The target was the ATP-dependent RNA helicase DHX8 from Dikarya.

Target sequence, possibly a single domain: MTKTPSTTTPYRQIRAKYDDETITVYQAYSESIATAAVSSQKLSSSPDFSYNRMTWIKPSFCWMMYRSGYAQKDSRQTHILALTMTHAHFRELLMQAAVTNGTALSAEDRKKDVRVQWDPERGPGLEERAYRSLQVGIGRGMSKKWVEEWVLGIEDVTEMARKLKEAVDGAKERREKLGVEELVKMGCLPEERVYEVDGELRGALKMDETGH

Starting minibinder: SLEDEFEYAEDYWQLDRAIHNGEAEEFTRKFAKRHGLEKRVEGVNFSKMSYDQLRELGLKLLAEAREREQ

Predicted starting complex, target first:
Amino acid sequence: MTKTPSTTTPYRQIRAKYDDETITVYQAYSESIATAAVSSQKLSSSPDFSYNRMTWIKPSFCWMMYRSGYAQKDSRQTHILALTMTHAHFRELLMQAAVTNGTALSAEDRKKDVRVQWDPERGPGLEERAYRSLQVGIGRGMSKKWVEEWVLGIEDVTEMARKLKEAVDGAKERREKLGVEELVKMGCLPEERVYEVDGELRGALKMDETGH
Amino acid sequence: SLEDEFEYAEDYWQLDRAIHNGEAEEFTRKFAKRHGLEKRVEGVNFSKMSYDQLRELGLKLLAEAREREQ
Repeated sequence: MTKTPSTTTPYRQIRAKYDDETITVYQAYSESIATAAVSSQKLSSSPDFSYNRMTWIKPSFCWMMYRSGYAQKDSRQTHILALTMTHAHFRELLMQAAVTNGTALSAEDRKKDVRVQWDPERGPGLEERAYRSLQVGIGRGMSKKWVEEWVLGIEDVTEMARKLKEAVDGAKERREKLGVEELVKMGCLPEERVYEVDGELRGALKMDETGH
Repeated sequence: SLEDEFEYAEDYWQLDRAIHNGEAEEFTRKFAKRHGLEKRVEGVNFSKMSYDQLRELGLKLLAEAREREQ
């Protein structure tokens, strides 16, 4: 899918895989945590899991690829999990967030258990886009609710990450460009779309700010 | 614990984010330099540290940085 001109592209937008019931977000884990989580359908099943750790989730698969180096650059992040949650829970999570872009957080915002950061979106080859995508930090005060109540499904998508890197590397060697639509058809990317939010949430996430 | 003390500190959130993003060494050395703590990270082999070890190092630096501001 080609979008031109890009001047109509919102500076802060959420792009995600979703259906009528759920949105998918991503996080990277070690093998021990990931395999236990998939087998049991509960993130906390491995003895290596800690409720005291913050969790940083993201709806963008390519952002997850950027941060994890396609699951290949850090022994603690060798597996990519696709995590599903309801739209209502995603909204509730985000409404609790302090948006960390810009000036220092107020004392009130610092006490919040959730952070939102708008970072440059990434393409399949990790190319920086001109618009921003969402990263959500979930602190210790929310960790138990996140794990026990809001994560509905857990899928290991590490193979998709591996296939994406192979496709990107191969295209680079052949001096070719692979588009997002082609990579989706090849099973190397999820099909992501604009995720619309209501006006109250849009305001809370500061989605209409231009990011200076 | 240090975790309880710094749970809501923005530098701790950014440290944790950096660890998750595979950027712990860059973040930790930059933080240490900003606070005059370079010697505390001299010779540290970040590539061999676990998540928990990276977090503990960062929390100790945060605590020392706060003491130096006193």

Nothing was tested at the bench, so all structures and binding effects below are computed predictions.

The first design, R17M+N21L in helix 2, scored far below the starting sequence. Binder Arg17 had rested against target Trp56 and Gln117 and formed a salt bridge with Asp119, while binder Asn21 lay against target Arg67. The mutant could not be placed reliably on the target. Losing polar groups beside these charged residues may have been costly, though the two mutations were not separated.

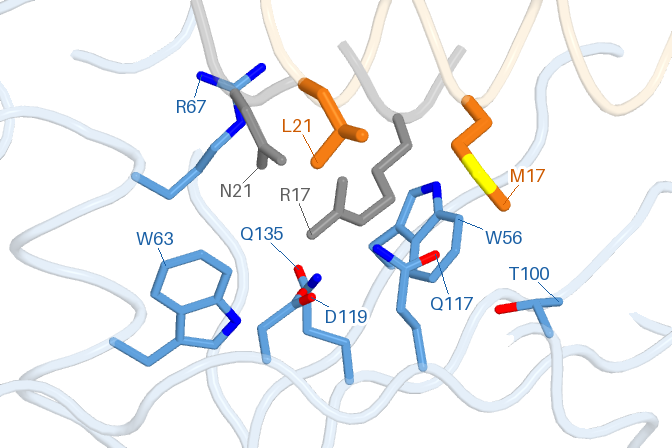
R17M+N21L is shown near target Trp56, Arg67, Gln117 and Asp119, with old side chains gray, new ones orange and target residues blue. The close-ups each come from a single predicted structure, whose polar contacts are dashed; the text counts only contacts that most of the models share.

E10D+W13H, also in helix 2, was predicted to destabilize the complex greatly. Binder Glu10 had paired with target Arg115, and binder Trp13 had covered a broad target patch including Met54, Arg115 and Gly137 to Gly139. No dependable binding arrangement emerged, perhaps because the smaller replacements could not span the same surface.

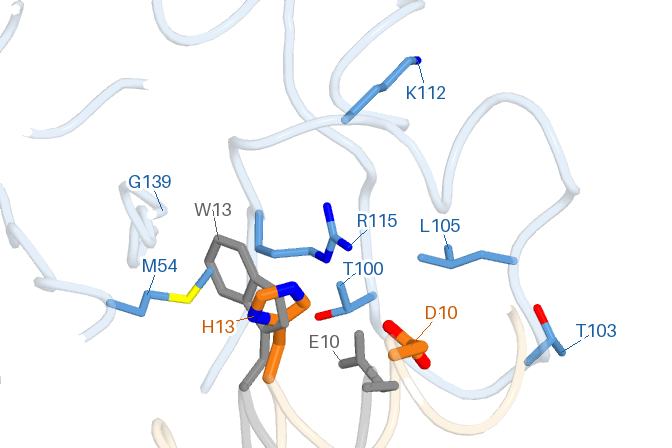
E10D+W13H is shown with target Met54, Leu105, Arg115 and Gly139.

H20D, late in helix 2, came out behind in the prediction. Binder His20 had leaned on target Trp56 and hydrogen-bonded to the backbone of Met54. Aspartate lacks both the ring and its hydrogen-bond donor, but the mutant's placement was too uncertain to confirm that explanation.

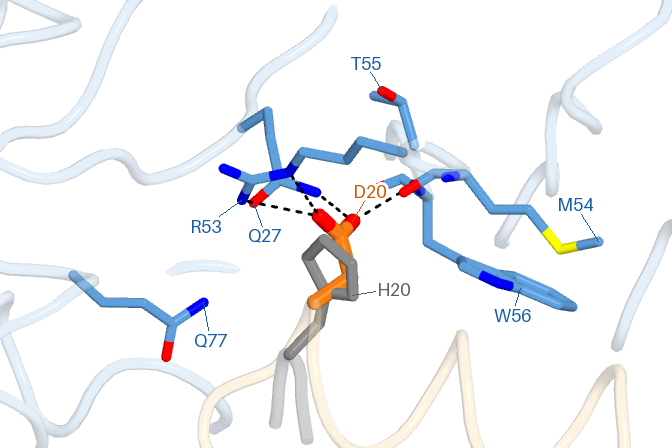
H20D appears beside target Met54, Thr55, Trp56 and Gln77.

Y51L, in helix 5, outperformed the start by a wide margin in silico and became the parent sequence. Binder Tyr51 had lain against target Arg53, whereas Leu51 met target Arg76. New contacts also appeared farther away, including a backbone hydrogen bond from binder Asn21 to target Lys73. The smaller hydrophobic side chain may have let the whole binder settle more closely.

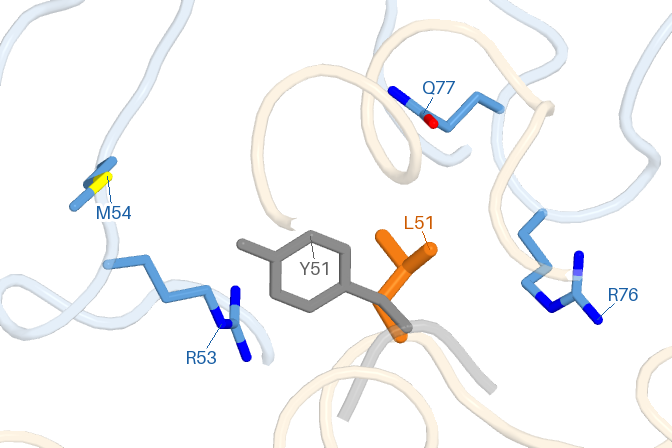
Y51L is drawn with target Arg53 and Arg76.

On this new parent sequence, H20D was predicted to be harmful. Binder Asp20 exchanged the histidine's packing against target Trp56 for hydrogen bonds to Thr55 and the Trp56 backbone. Elsewhere, binder Asp4 lost its salt bridge to target Arg140. The new bonds apparently did not repay the loss of the ring or the cost of bringing a charge into this site.

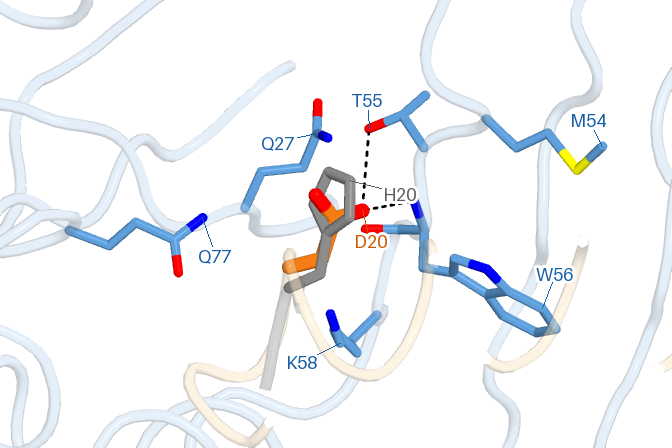
H20D is shown among target Met54, Thr55, Trp56 and Lys58.

The helix 2 mutation D16S scored above the parent sequence and was carried forward. Like the aspartate, binder Ser16 touched target Met54 and hydrogen-bonded to Trp56. Nearby, binder His20, Asn21 and Gly22 gained hydrogen bonds to target Thr55, Lys58 and Gln77, respectively. Serine plausibly supplied the same polar contact without the penalty of stripping water from a charged group.

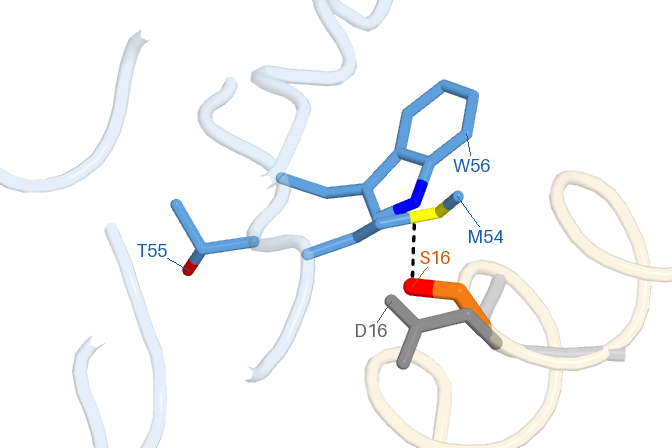
D16S appears with target Met54, Thr55 and Trp56.

At the same position, S16L came out far behind in the prediction. Binder Leu16 still touched target Met54 but lost the hydrogen bond to Trp56, and binder His20 also slipped off that tryptophan. Together, the three residues tried here suggested a preference for a small, neutral side chain able to hydrogen-bond.

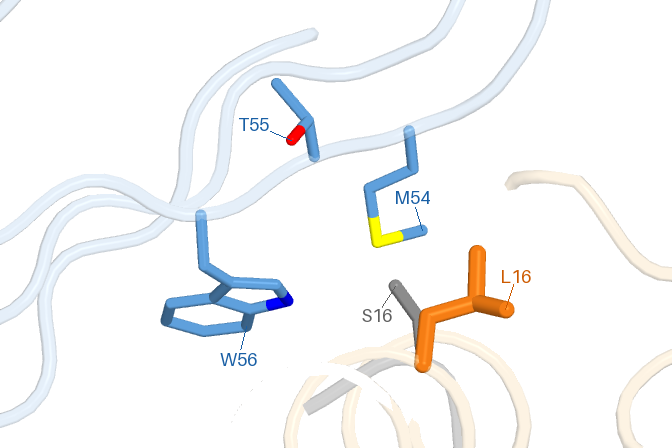
S16L is drawn beside target Met54, Thr55 and Trp56.

Y8W+N21Q, which altered the loop after helix 1 and the end of helix 2, underperformed badly in silico. Binder Trp8 stayed against target Arg110 and Lys111 but gave up the tyrosine's contact with Lys112 and hydrogen bond to Asp113. Binder Gln21 kept the asparagine's partners, with a hydrogen bond shifting from target Lys58 to Arg67. These modest changes did not explain so large a drop.

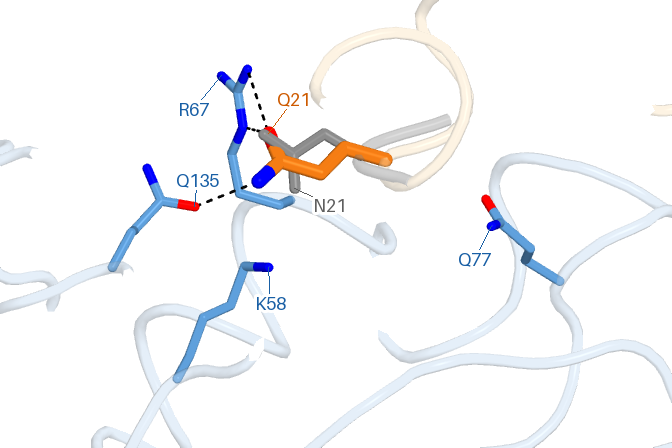
N21Q is shown with target Lys58, Arg67, Gln77 and Gln135.

W13Y, in helix 2, was predicted to be very harmful. Binder Trp13 had spread across target Met54, Asp113, Arg115 and Gly137 to Gly139, and with tyrosine no trustworthy complex was obtained. Glycines leave the backbone exposed to a large flat ring, so the full indole was probably needed, consistent with the earlier design containing His13.

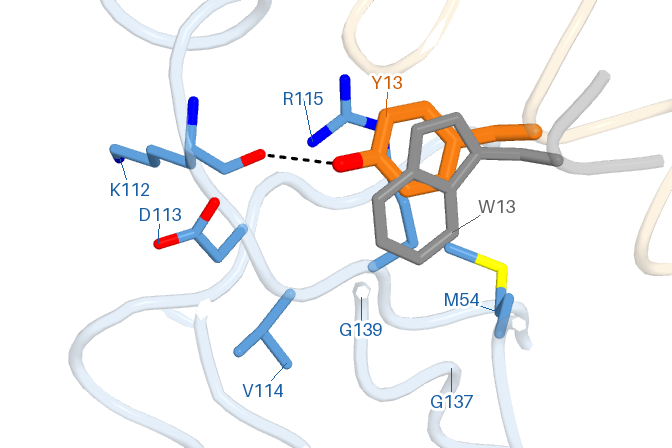
W13Y appears with target Met54, Asp113, Arg115, Gly137 and Gly139.

R17K+F46I, in helix 2 and a later loop, scored below the parent sequence. Binder Lys17 stayed on target Trp56 and hydrogen-bonded to Gln117, but lacked the arginine's salt bridge to Asp119 and contact with Gln135. Binder residue 46 kept its backbone hydrogen bond to target Arg76. The contacts pointed to lysine's shorter reach, although an effect of Ile46 on the binder's fold could not be excluded.

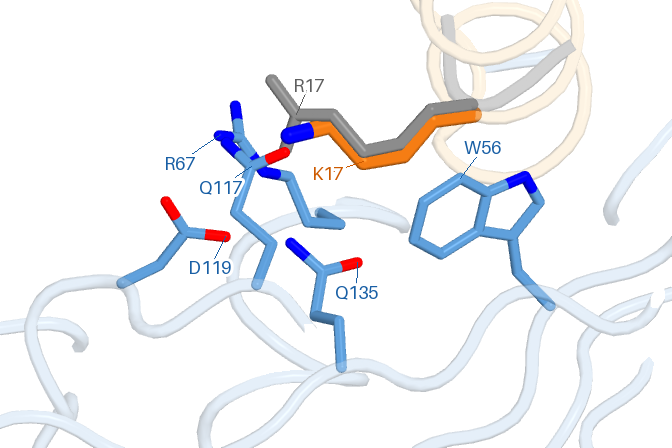
R17K is drawn with target Trp56, Gln117, Asp119 and Gln135.

Y8E+R55Q, in the first loop and helix 5, was predicted to stabilize the complex, and both mutations entered the parent sequence. Binder Glu8 remained against target Arg110 and Lys111, without the tyrosine's contacts to Lys112 and Asp113. Binder Gln55 preserved the packing against target Arg53 and added a hydrogen bond to the Asn52 backbone. Each mutation made the binder less positive beside basic target residues, so either or both could have helped.

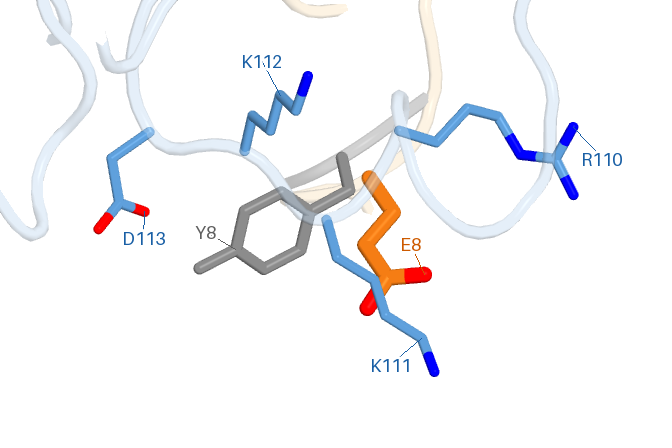
Y8E is shown alongside target Arg110, Lys111, Lys112 and Asp113.

E3T, in helix 1, scored about level with the parent sequence and was not kept. Binder Thr3 reproduced the glutamate's contacts with target Asn52 and Arg140 and added a hydrogen bond to the latter. A negative charge therefore seemed unnecessary here.

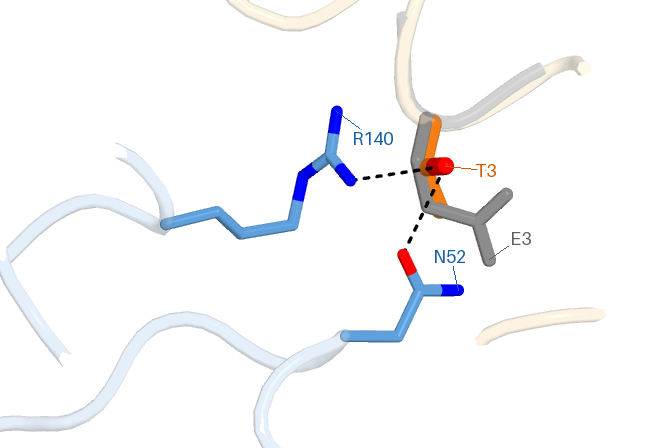
E3T appears with target Asn52 and Arg140.

In helix 2, E10Q was predicted to be harmless but brought no clear gain, leaving the parent sequence unchanged. Binder Gln10 replaced the salt bridge to target Arg115 with a hydrogen bond and lost contact with Leu105. A neutral polar partner seemed sufficient, perhaps aided by a new backbone hydrogen bond from binder Glu8 to the same arginine.

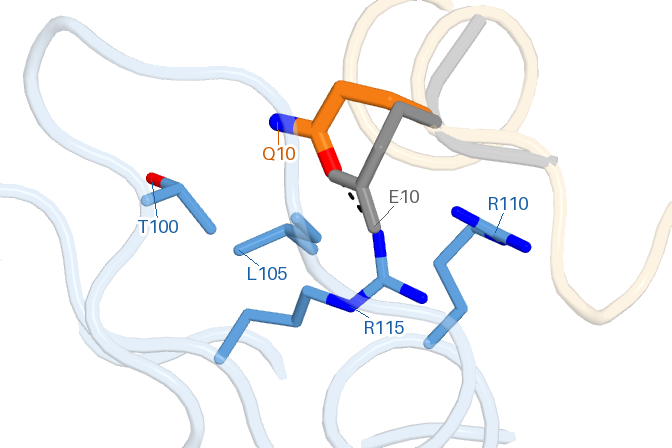
E10Q is drawn near target Leu105 and Arg115.

Y12Q+D52R, in helices 2 and 5, fell far behind in the prediction. Binder Tyr12 had rested on target Met54, whereas Gln12 hydrogen-bonded to target Arg140. Binder Asp52 had formed a salt bridge with target Arg53, which the new arginine only grazed. Lost hydrophobic packing and charge reversal were both plausible causes.

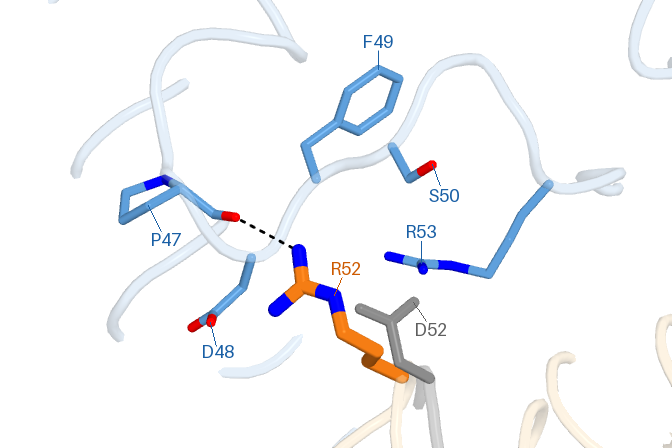
D52R is shown with target Pro47, Asp48, Phe49 and Arg53.

E7D+E23Q, in the first loop and helix 3, was predicted to destabilize the complex severely. Shortening binder Glu7 moved its salt bridge from target Arg140 to Arg110. Binder Glu23 had paired with target Arg67 and Lys73, but the neutral glutamine scarcely reached them. Binder Glu3 also came away from target Asn52. The original ion pairs may have held the binder in register, though their separate contributions remained unknown.

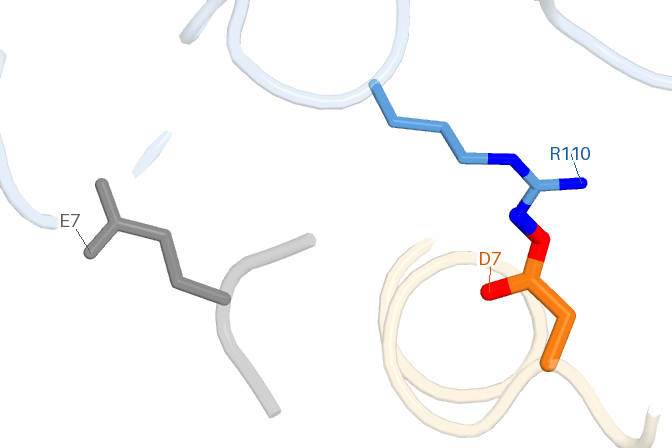
E7D is shown near target Arg110, with the old binder superimposed on the new pose.

L54E, in helix 5, underperformed the parent sequence in silico. Binder Leu54 had lain along target Arg76, and the glutamate formed a salt bridge with it instead. Meanwhile, binder Ser16 and His20 lost hydrogen bonds to the backbone of target Met54. Arginine offers a packing surface as well as a charge, and here the packing appeared more valuable.

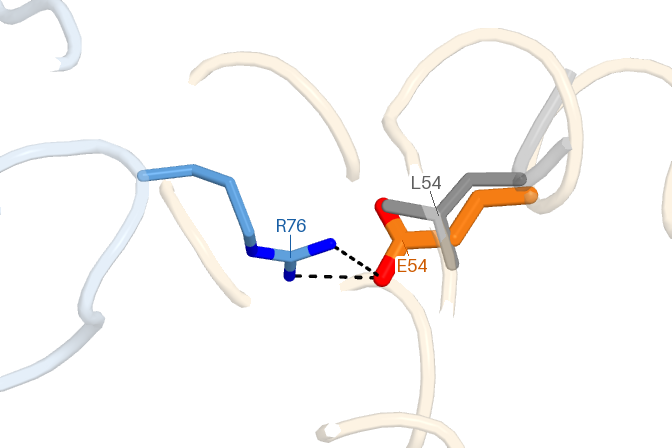
L54E appears beside target Arg76.

G22N+L51E, in the loop after helix 2 and in helix 5, scored below the parent sequence. Where glycine had made only a backbone hydrogen bond to target Gln77, binder Asn22 also reached target Arg67, Lys73 and Asp74. Binder Glu51 gained a salt bridge to target Arg53 but lost the leucine's contact with Arg76. Binder Ile19, His20 and Asn21 all lost hydrogen bonds, suggesting that one or both mutations had unsettled the end of helix 2.

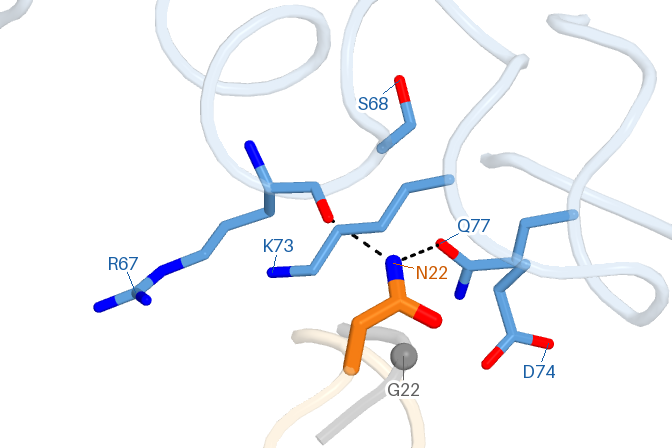
G22N is drawn with target Arg67, Lys73, Asp74 and Gln77.

The best design overall carried Y8E+D16S+Y51L+R55Q. It came out far ahead of the start in the prediction, with a confidently modelled interface.

Final sequence: SLEDEFEEAEDYWQLSRAIHNGEAEEFTRKFAKRHGLEKRVEGVNFSKMSLDQLQELGLKLLAEAREREQ

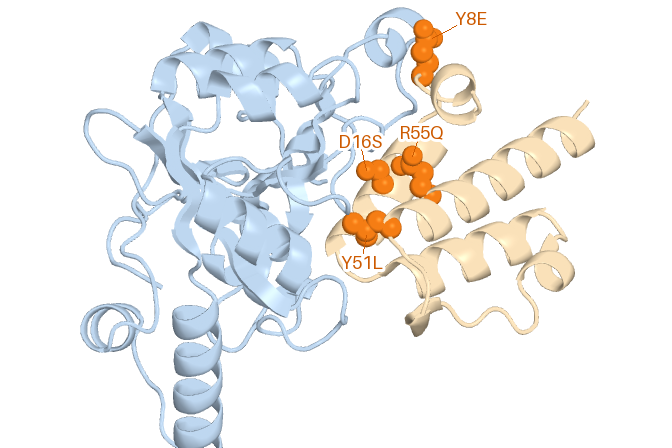
The whole final complex is shown with the target pale blue, the binder pale orange and side chains that differ from the start as orange spheres.

Against this target, the predictions favored a binder centered on helix 2. That helix offered the broad ring of Trp13 to the target patch around Met54 and Gly137 to Gly139, the small, neutral Ser16 and the ring of His20 to target Trp56, and the long Arg17 to target Asp119. In helix 5, leucines at binder positions 51 and 54 were preferred against target Arg76. Paired mutations gave less certain support for binder Tyr12 and Asn21, for the combination of Glu8 and Gln55, and for the acidic Glu7, Glu23 and Asp52 facing target Arg140, Arg67 and Arg53, respectively. Binder positions 3 and 10 tolerated neutral polar replacements. The predictions disfavored a smaller ring at binder position 13, hydrophobic bulk at 16, aspartate at 20, and trading leucine packing for a salt bridge at 54.